Designing a minibinder against an ATP-dependent zinc protease

The target is a protein from Flavobacteriia annotated as an ATP-dependent zinc protease, and the sequence used here may be a single domain of it.

Target sequence: MAKKQKVTIGRVDEINLPEFGLESLSSKIDTGAALSAIHCHSIKVVEKDGHEELWFKLLDKKHPGYQNKYYKTTDFRERKIRNSFGQEQMRYSITTNVNVFGMTFPCEFTLADRDKMNYPCLIGRNMLKGRFIVDVTKKNLSVKKEN

The starting binder has 69 residues and meets the target with two helices.

Starting sequence: NAELRSAYELLARQAEKFRKFLRVFRAFLESGEAEKDPEKFAERALALFYMFRRLRYAYEDFVKALRRQ

The site consists of strands and loops with many charged side chains. On the target, one part runs from Glu47 to Glu53 and another from Thr74 to Glu78, with Lys80, Arg82 and Glu88 further along. All structures and outcomes here are computational predictions, and none comes from an assay.

Each variant is built from, and compared with, the parent sequence, meaning the best design up to that point. Replaced residues always belong to the binder.

1. Tyr50 to Ile replaces a second-helix residue that rests against the target's Thr74 and Asp75. The variant ranks about level with the parent sequence and is not kept. Ile still reaches Thr74 but not Asp75, while other contacts come and go across the interface. The aromatic ring appears dispensable.

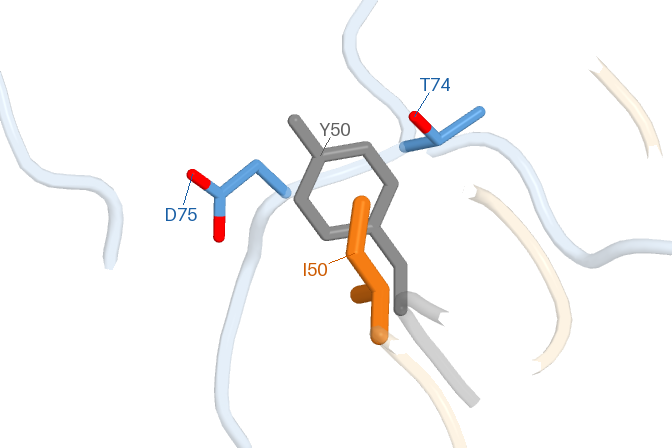
Tyr50 to Ile beside the target's Thr74 and Asp75, with the old side chain gray, the new one orange and target residues blue. Dashes in these pictures mark polar contacts in a single prediction; a bond that most other predictions lack is treated as absent in the text.

2. Ala47 to Thr and Met51 to Gly change two second-helix residues that lie against the target's His51. Together they are predicted to be harmless, without improving on the parent sequence. Thr keeps its contact and Gly has no lasting one, suggesting that the long Met side chain contributes little.

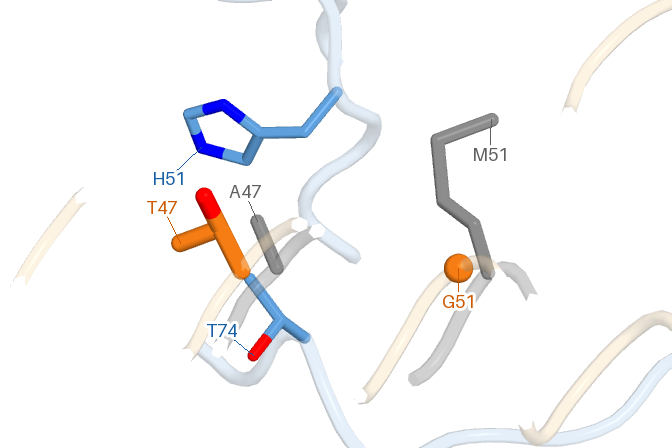
Ala47 to Thr and Met51 to Gly, with the target's His51 and Thr74.

3. Phe21 to Asp and Ala47 to Leu approach the same loop from different helices. Phe21 covers the target's Gly50 and His51, and Ala47 also meets that histidine. Predicted affinity falls sharply, and the model cannot place the binder reliably. Asp may be repelled by the acidic surroundings, or Leu may be too bulky; the pair does not tell us which.

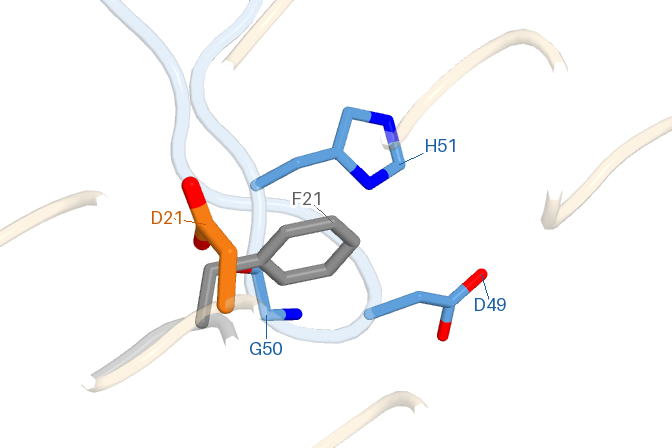
Phe21 to Asp near the target's Asp49, Gly50 and His51.

4. Glu3 to Ala alters the start of the first helix, where Glu only grazes the target's Arg82. The ranking hardly moves, and the parent sequence stays. Ala makes similarly marginal contact, so this position probably lies at the fringe of the interface.

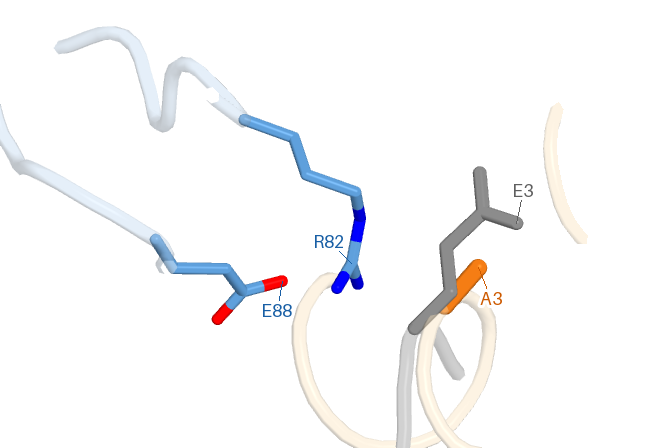
Glu3 to Ala, with the target's Arg82 and Glu88.

5. Asp61 to Asn, late in the second helix, changes the salt-bridge partner of the target's Arg77. This variant is less likely to bind, by the model, and its placement is uncertain. Asn has nearly the shape of Asp but is neutral, which points to the negative charge as the useful feature.

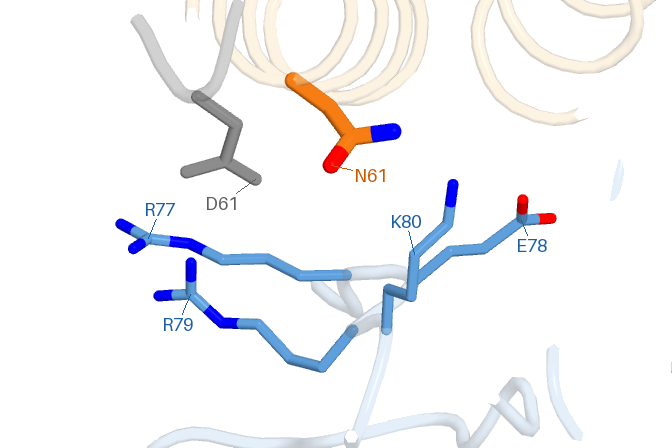
Asp61 to Asn beside the target's Arg77 through Lys80.

6. Arg53 to Tyr replaces a second-helix residue that forms a salt bridge with the target's Asp75. The replacement is predicted to weaken binding greatly, and no dependable arrangement of the complex emerges. Tyr cannot supply a positive charge, and its rigid ring may also fit poorly.

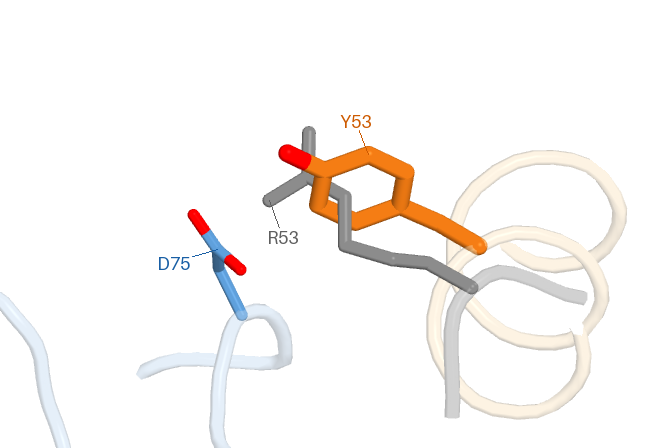
Arg53 to Tyr opposite the target's Asp75.

7. Met51 to Thr is paired with Arg54 to Gln, both in the second helix. Met51 touches the target's His51, while Arg54 hydrogen-bonds to the backbone of the target's Thr74 and lies against Phe76. Predicted affinity is essentially unchanged, so neither is adopted. Thr only brushes the histidine, but Gln stays against Phe76 and bonds to its backbone. A long polar side chain may be enough at position 54, even without a charge.

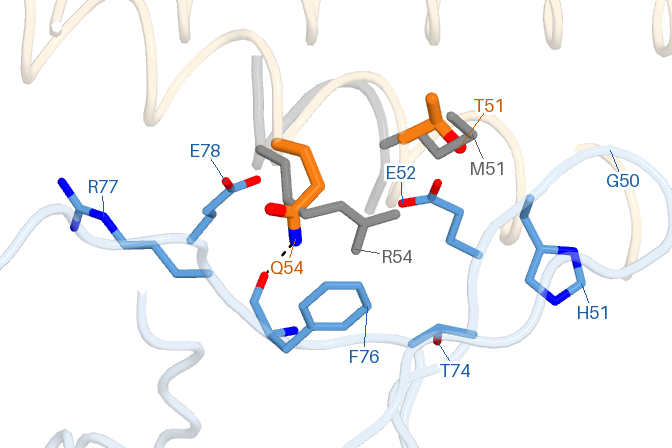
Arg54 to Gln and Met51 to Thr, with target residues including His51, Thr74 and Phe76.

8. Gln14 to Asn and Arg44 to Gln shorten a side chain on each helix. Gln14 hydrogen-bonds to the target's Glu78, and Arg44 lies against the target's Asp49 in a salt bridge. The variant ranks better and becomes the parent sequence. Asn preserves the bond to Glu78, while Gln forms hydrogen bonds with the target's His51 and the backbone of Asp49. A neutral amide may suit this loop, although the gain cannot be assigned to either replacement alone.

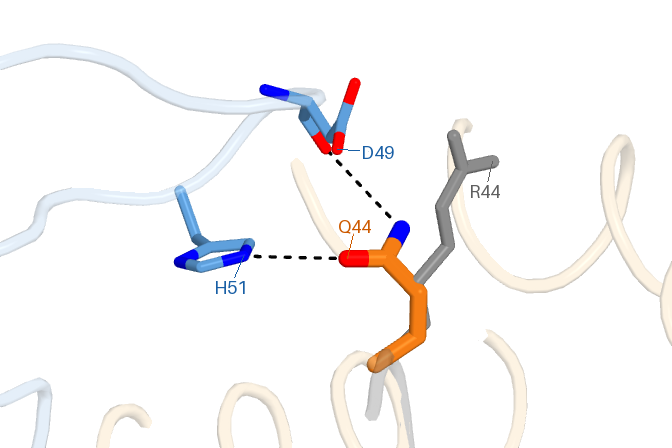
Arg44 to Gln beside the target's Asp49 and His51.

9. Tyr57 to Phe removes the hydroxyl from a second-helix ring that sits against the target's Arg77. The change is predicted to be harmless but brings no gain, and Tyr stays. Phe makes the same contact, so the ring is probably what matters.

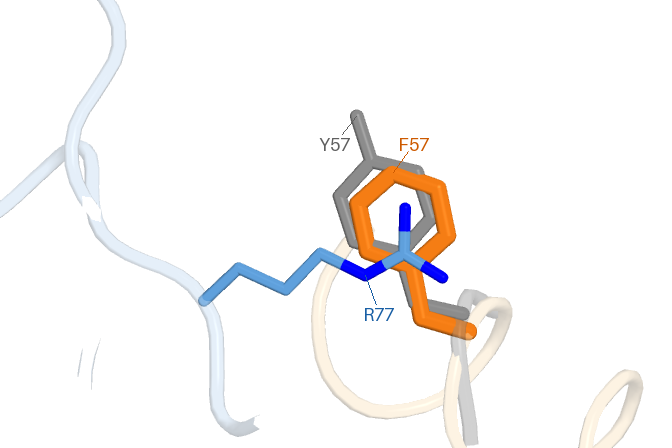
Tyr57 to Phe against the target's Arg77.

10. Ala7 to Met comes with Arg54 to Leu. Ala7, in the first helix, has no persistent target contact, whereas Arg54 engages the target's Thr74 backbone and Phe76. The variant ranks far worse, with no trustworthy binding geometry. Unlike Arg or Gln, a Leu side chain cannot donate a hydrogen bond. That is a plausible cause, though Met may contribute.

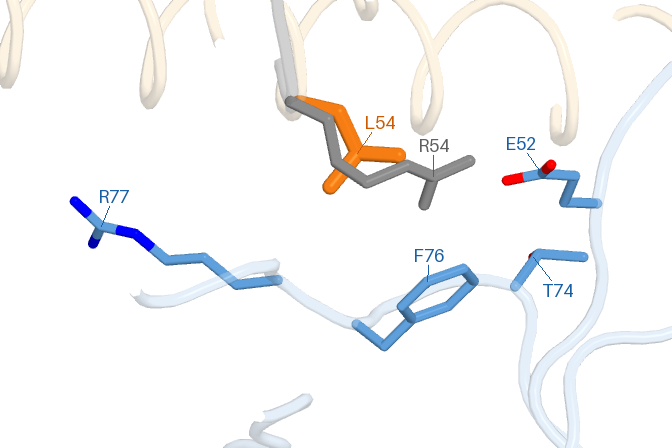
Arg54 to Leu, with the target's Glu52, Thr74, Phe76 and Arg77.

11. Tyr50 to Asn revisits the ring lying on the target's Thr74 and Asp75. Predicted affinity rises substantially, and Asn50 enters the parent sequence. Asn touches both residues and adds a hydrogen bond to Thr74, which neither Tyr nor Ile makes. That bond likely explains the gain, which comes even though the binder's Lys64 now sits near the target's similarly charged Arg77.

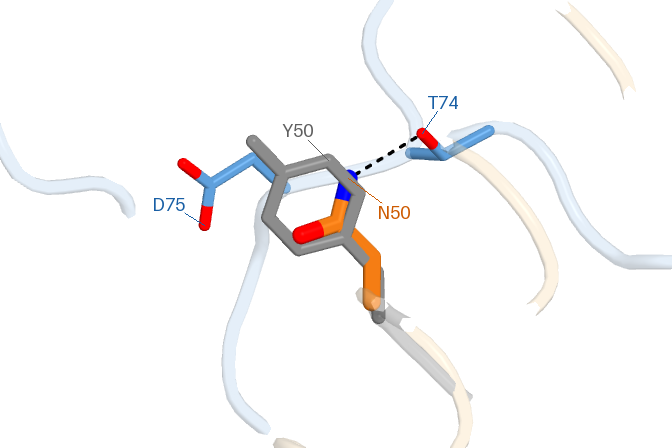
Tyr50 to Asn beside the target's Thr74 and Asp75.

12. Lys40 to Gln and Arg53 to Tyr replace second-helix residues that form salt bridges with the target's Asp49 and Asp75, respectively. By the model, this variant is much less likely to bind, and its position on the target is unresolved. Tyr53 alone has a similar effect in variant 6, so we learn little about Lys40.

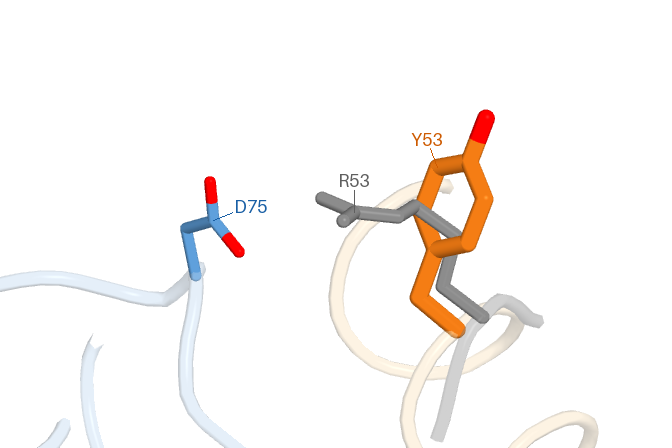
Arg53 to Tyr near the target's Asp75, with the variant superimposed on the earlier design's pose.

13. Arg13 to Leu changes a first-helix residue that, in the current parent sequence, sits near the like charge of the target's Lys80. The replacement is predicted to be harmful. Leu makes no stable target contact, and the contacts do not explain why removing an apparent repulsion should hurt. Arg13 does pair with the target's Glu78 in the starting design, so some attraction may persist.

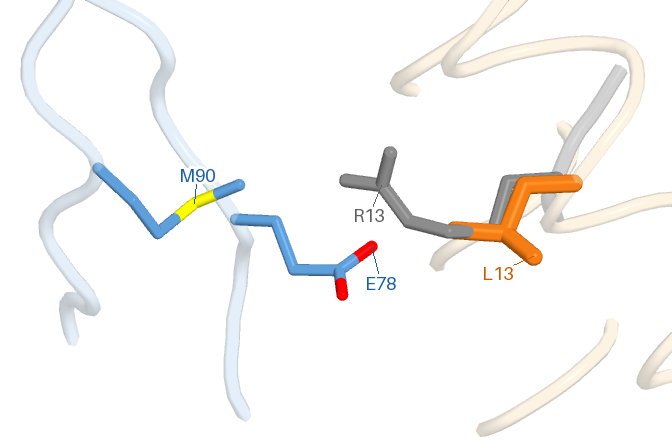
Arg13 to Leu, with the target's Glu78 and Met90.

14. Phe21 to Ser, on its own, changes the ring covering the target's Gly50 and His51. The variant ranks much worse. Ser hydrogen-bonds to the Gly50 backbone, but the ring's packing is gone, as is a salt bridge between the binder's Glu43 and the target's Lys48. This loop seems to need a broad nonpolar surface, which also fits variant 3.

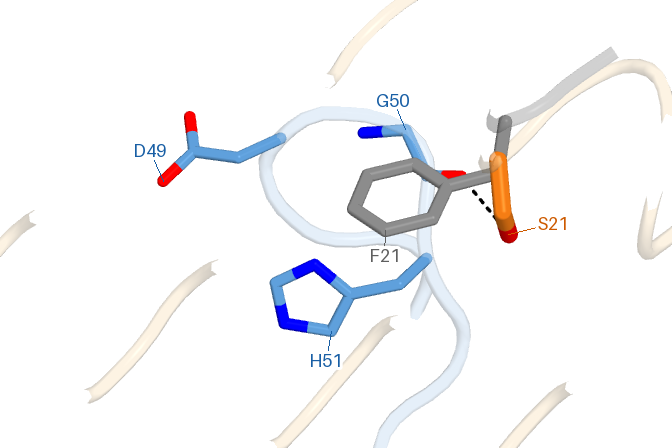
Phe21 to Ser near the target's Asp49, Gly50 and His51.

15. Met51 to Ala accompanies Arg53 to Lys. Met51 rests on the target's His51, and Arg53 pairs with the target's Asp75. The combination is predicted to strengthen binding, and both replacements are carried forward. Lys keeps the salt bridge, Ala51 makes no regular contact, and the binder's Ala47 now also reaches the target's Thr74. Smaller side chains may let the helix settle closer, but their separate effects are unknown.

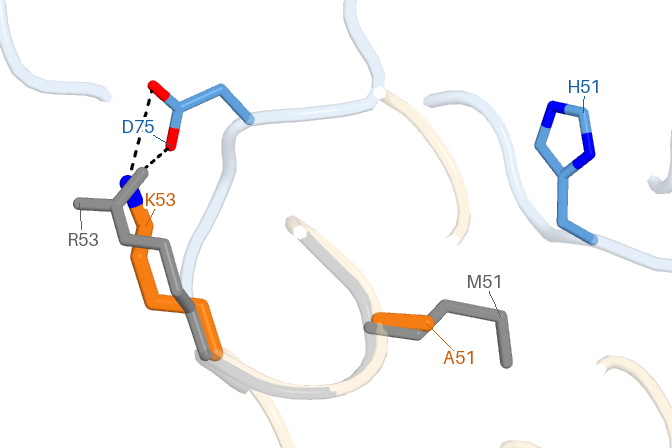
Arg53 to Lys and Met51 to Ala, with the target's Asp75 and His51.

16. Glu43 to Asp and Leu46 to Asn both fall in the second helix. Glu43 bridges to the target's Lys48 while lying near the like-charged Glu53, and Leu46 scarcely reaches the target's Thr74. The ranking is about the same, and the parent sequence stands. Asn remains marginal, and the shorter Asp loses both attraction and repulsion, which may cancel. The bridge from the binder's Lys40 to the target's Asp49 also disappears.

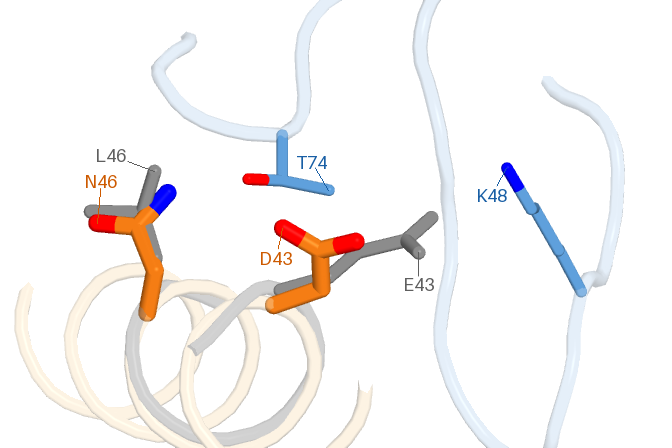
Glu43 to Asp and Leu46 to Asn, with the target's Lys48 and Thr74.

17. Leu10 to Phe and Arg54 to Tyr put an aromatic ring on each helix. Leu10 nestles against the target's Glu78 and Lys80, and Arg54 meets the target's Thr74 backbone and Phe76. Predicted affinity falls steeply, and the model finds no convincing placement. Either ring could crowd the interface, and Tyr may be too rigid to reproduce the backbone hydrogen bond.

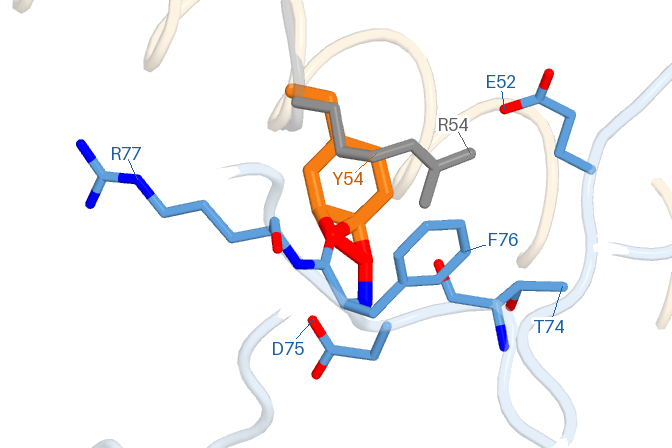
Arg54 to Tyr, with the target's Glu52 and Thr74 through Arg77.

18. Leu11 to Phe and Val24 to Ala alter the first helix, where Leu11 makes no sustained target contact and Val24 touches the target's Gly50. The pair is predicted to be neutral and is not retained. Phe stays out of the interface and Ala still reaches Gly50, suggesting some freedom in size at both positions. The binder's Lys40 again loses its bridge without evident cost.

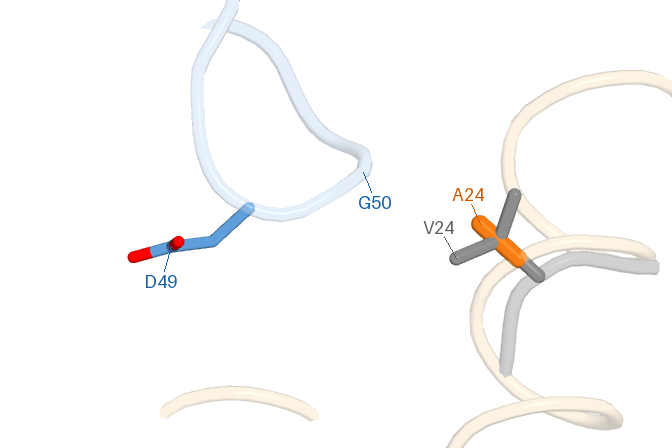
Val24 to Ala beside the target's Asp49 and Gly50.

19. Arg54 to Ala, alone, trims the side chain that meets the target's Thr74 backbone and Phe76. This variant ranks worse. Ala loses the hydrogen bond and only skims Phe76. Elsewhere new salt bridges form, while the binder's Ser6 loses a hydrogen bond to the target's Lys80. Taken with the Gln, Leu and Tyr variants, this suggests that position 54 needs a long, flexible hydrogen-bond donor.

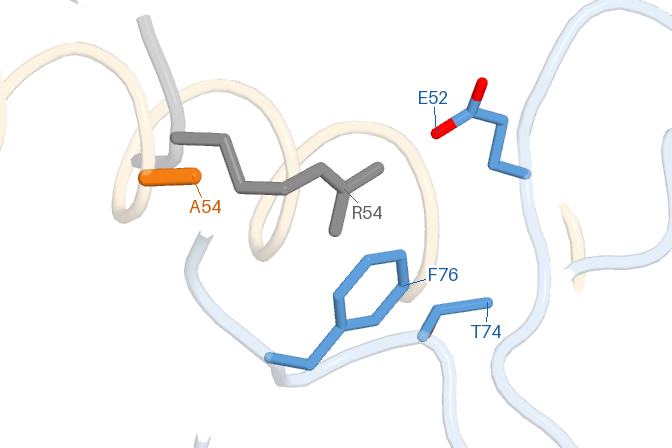
Arg54 to Ala, with the target's Glu52, Thr74 and Phe76.

The best design overall is variant 15, which carries Gln14 to Asn, Arg44 to Gln, Tyr50 to Asn, Met51 to Ala and Arg53 to Lys. It ranks far better than the starting design, and its interface is predicted with confidence.

Final sequence: NAELRSAYELLARNAEKFRKFLRVFRAFLESGEAEKDPEKFAEQALALFNAFKRLRYAYEDFVKALRRQ

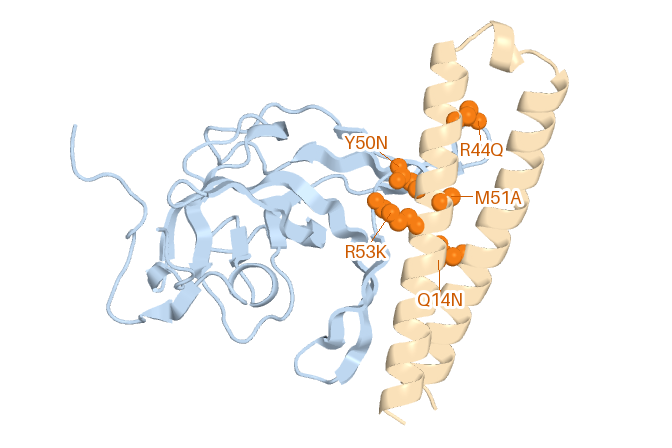
The final complex, with the target pale blue, the binder pale orange and side chains that differ from the start shown as orange spheres.

The predictions favor a second helix that matches the target's Thr74 to Arg77 with well-placed polar groups. The clearest gain comes from the binder's Asn50, a short amide that bonds to the target's Thr74. Alongside it, the model prefers a positive charge at binder position 53 for the target's Asp75, and Arg or Gln at position 54 for the nearby backbone. The target's Arg77 is best met by a negative charge at binder position 61, with Tyr or Phe equally suitable at 57.

At the target's Gly50 and His51, the predictions favor the binder's Phe21 ring, with small residues sufficient at binder positions 47 and 51. The binder's Gln44 and Asn14, favored as a pair, bond to the target's Asp49 backbone and Glu78, respectively. The binder's Ser6, Leu10, Lys17 and Lys20 add contacts, but none is tested alone.

In the binder, the model argues against Ser at 21, Tyr at 53, Ala at 54, Asn at 61 and Leu at 13. Asp at 21 and Leu or Tyr at 54 are also suspect, though each appears only alongside another replacement.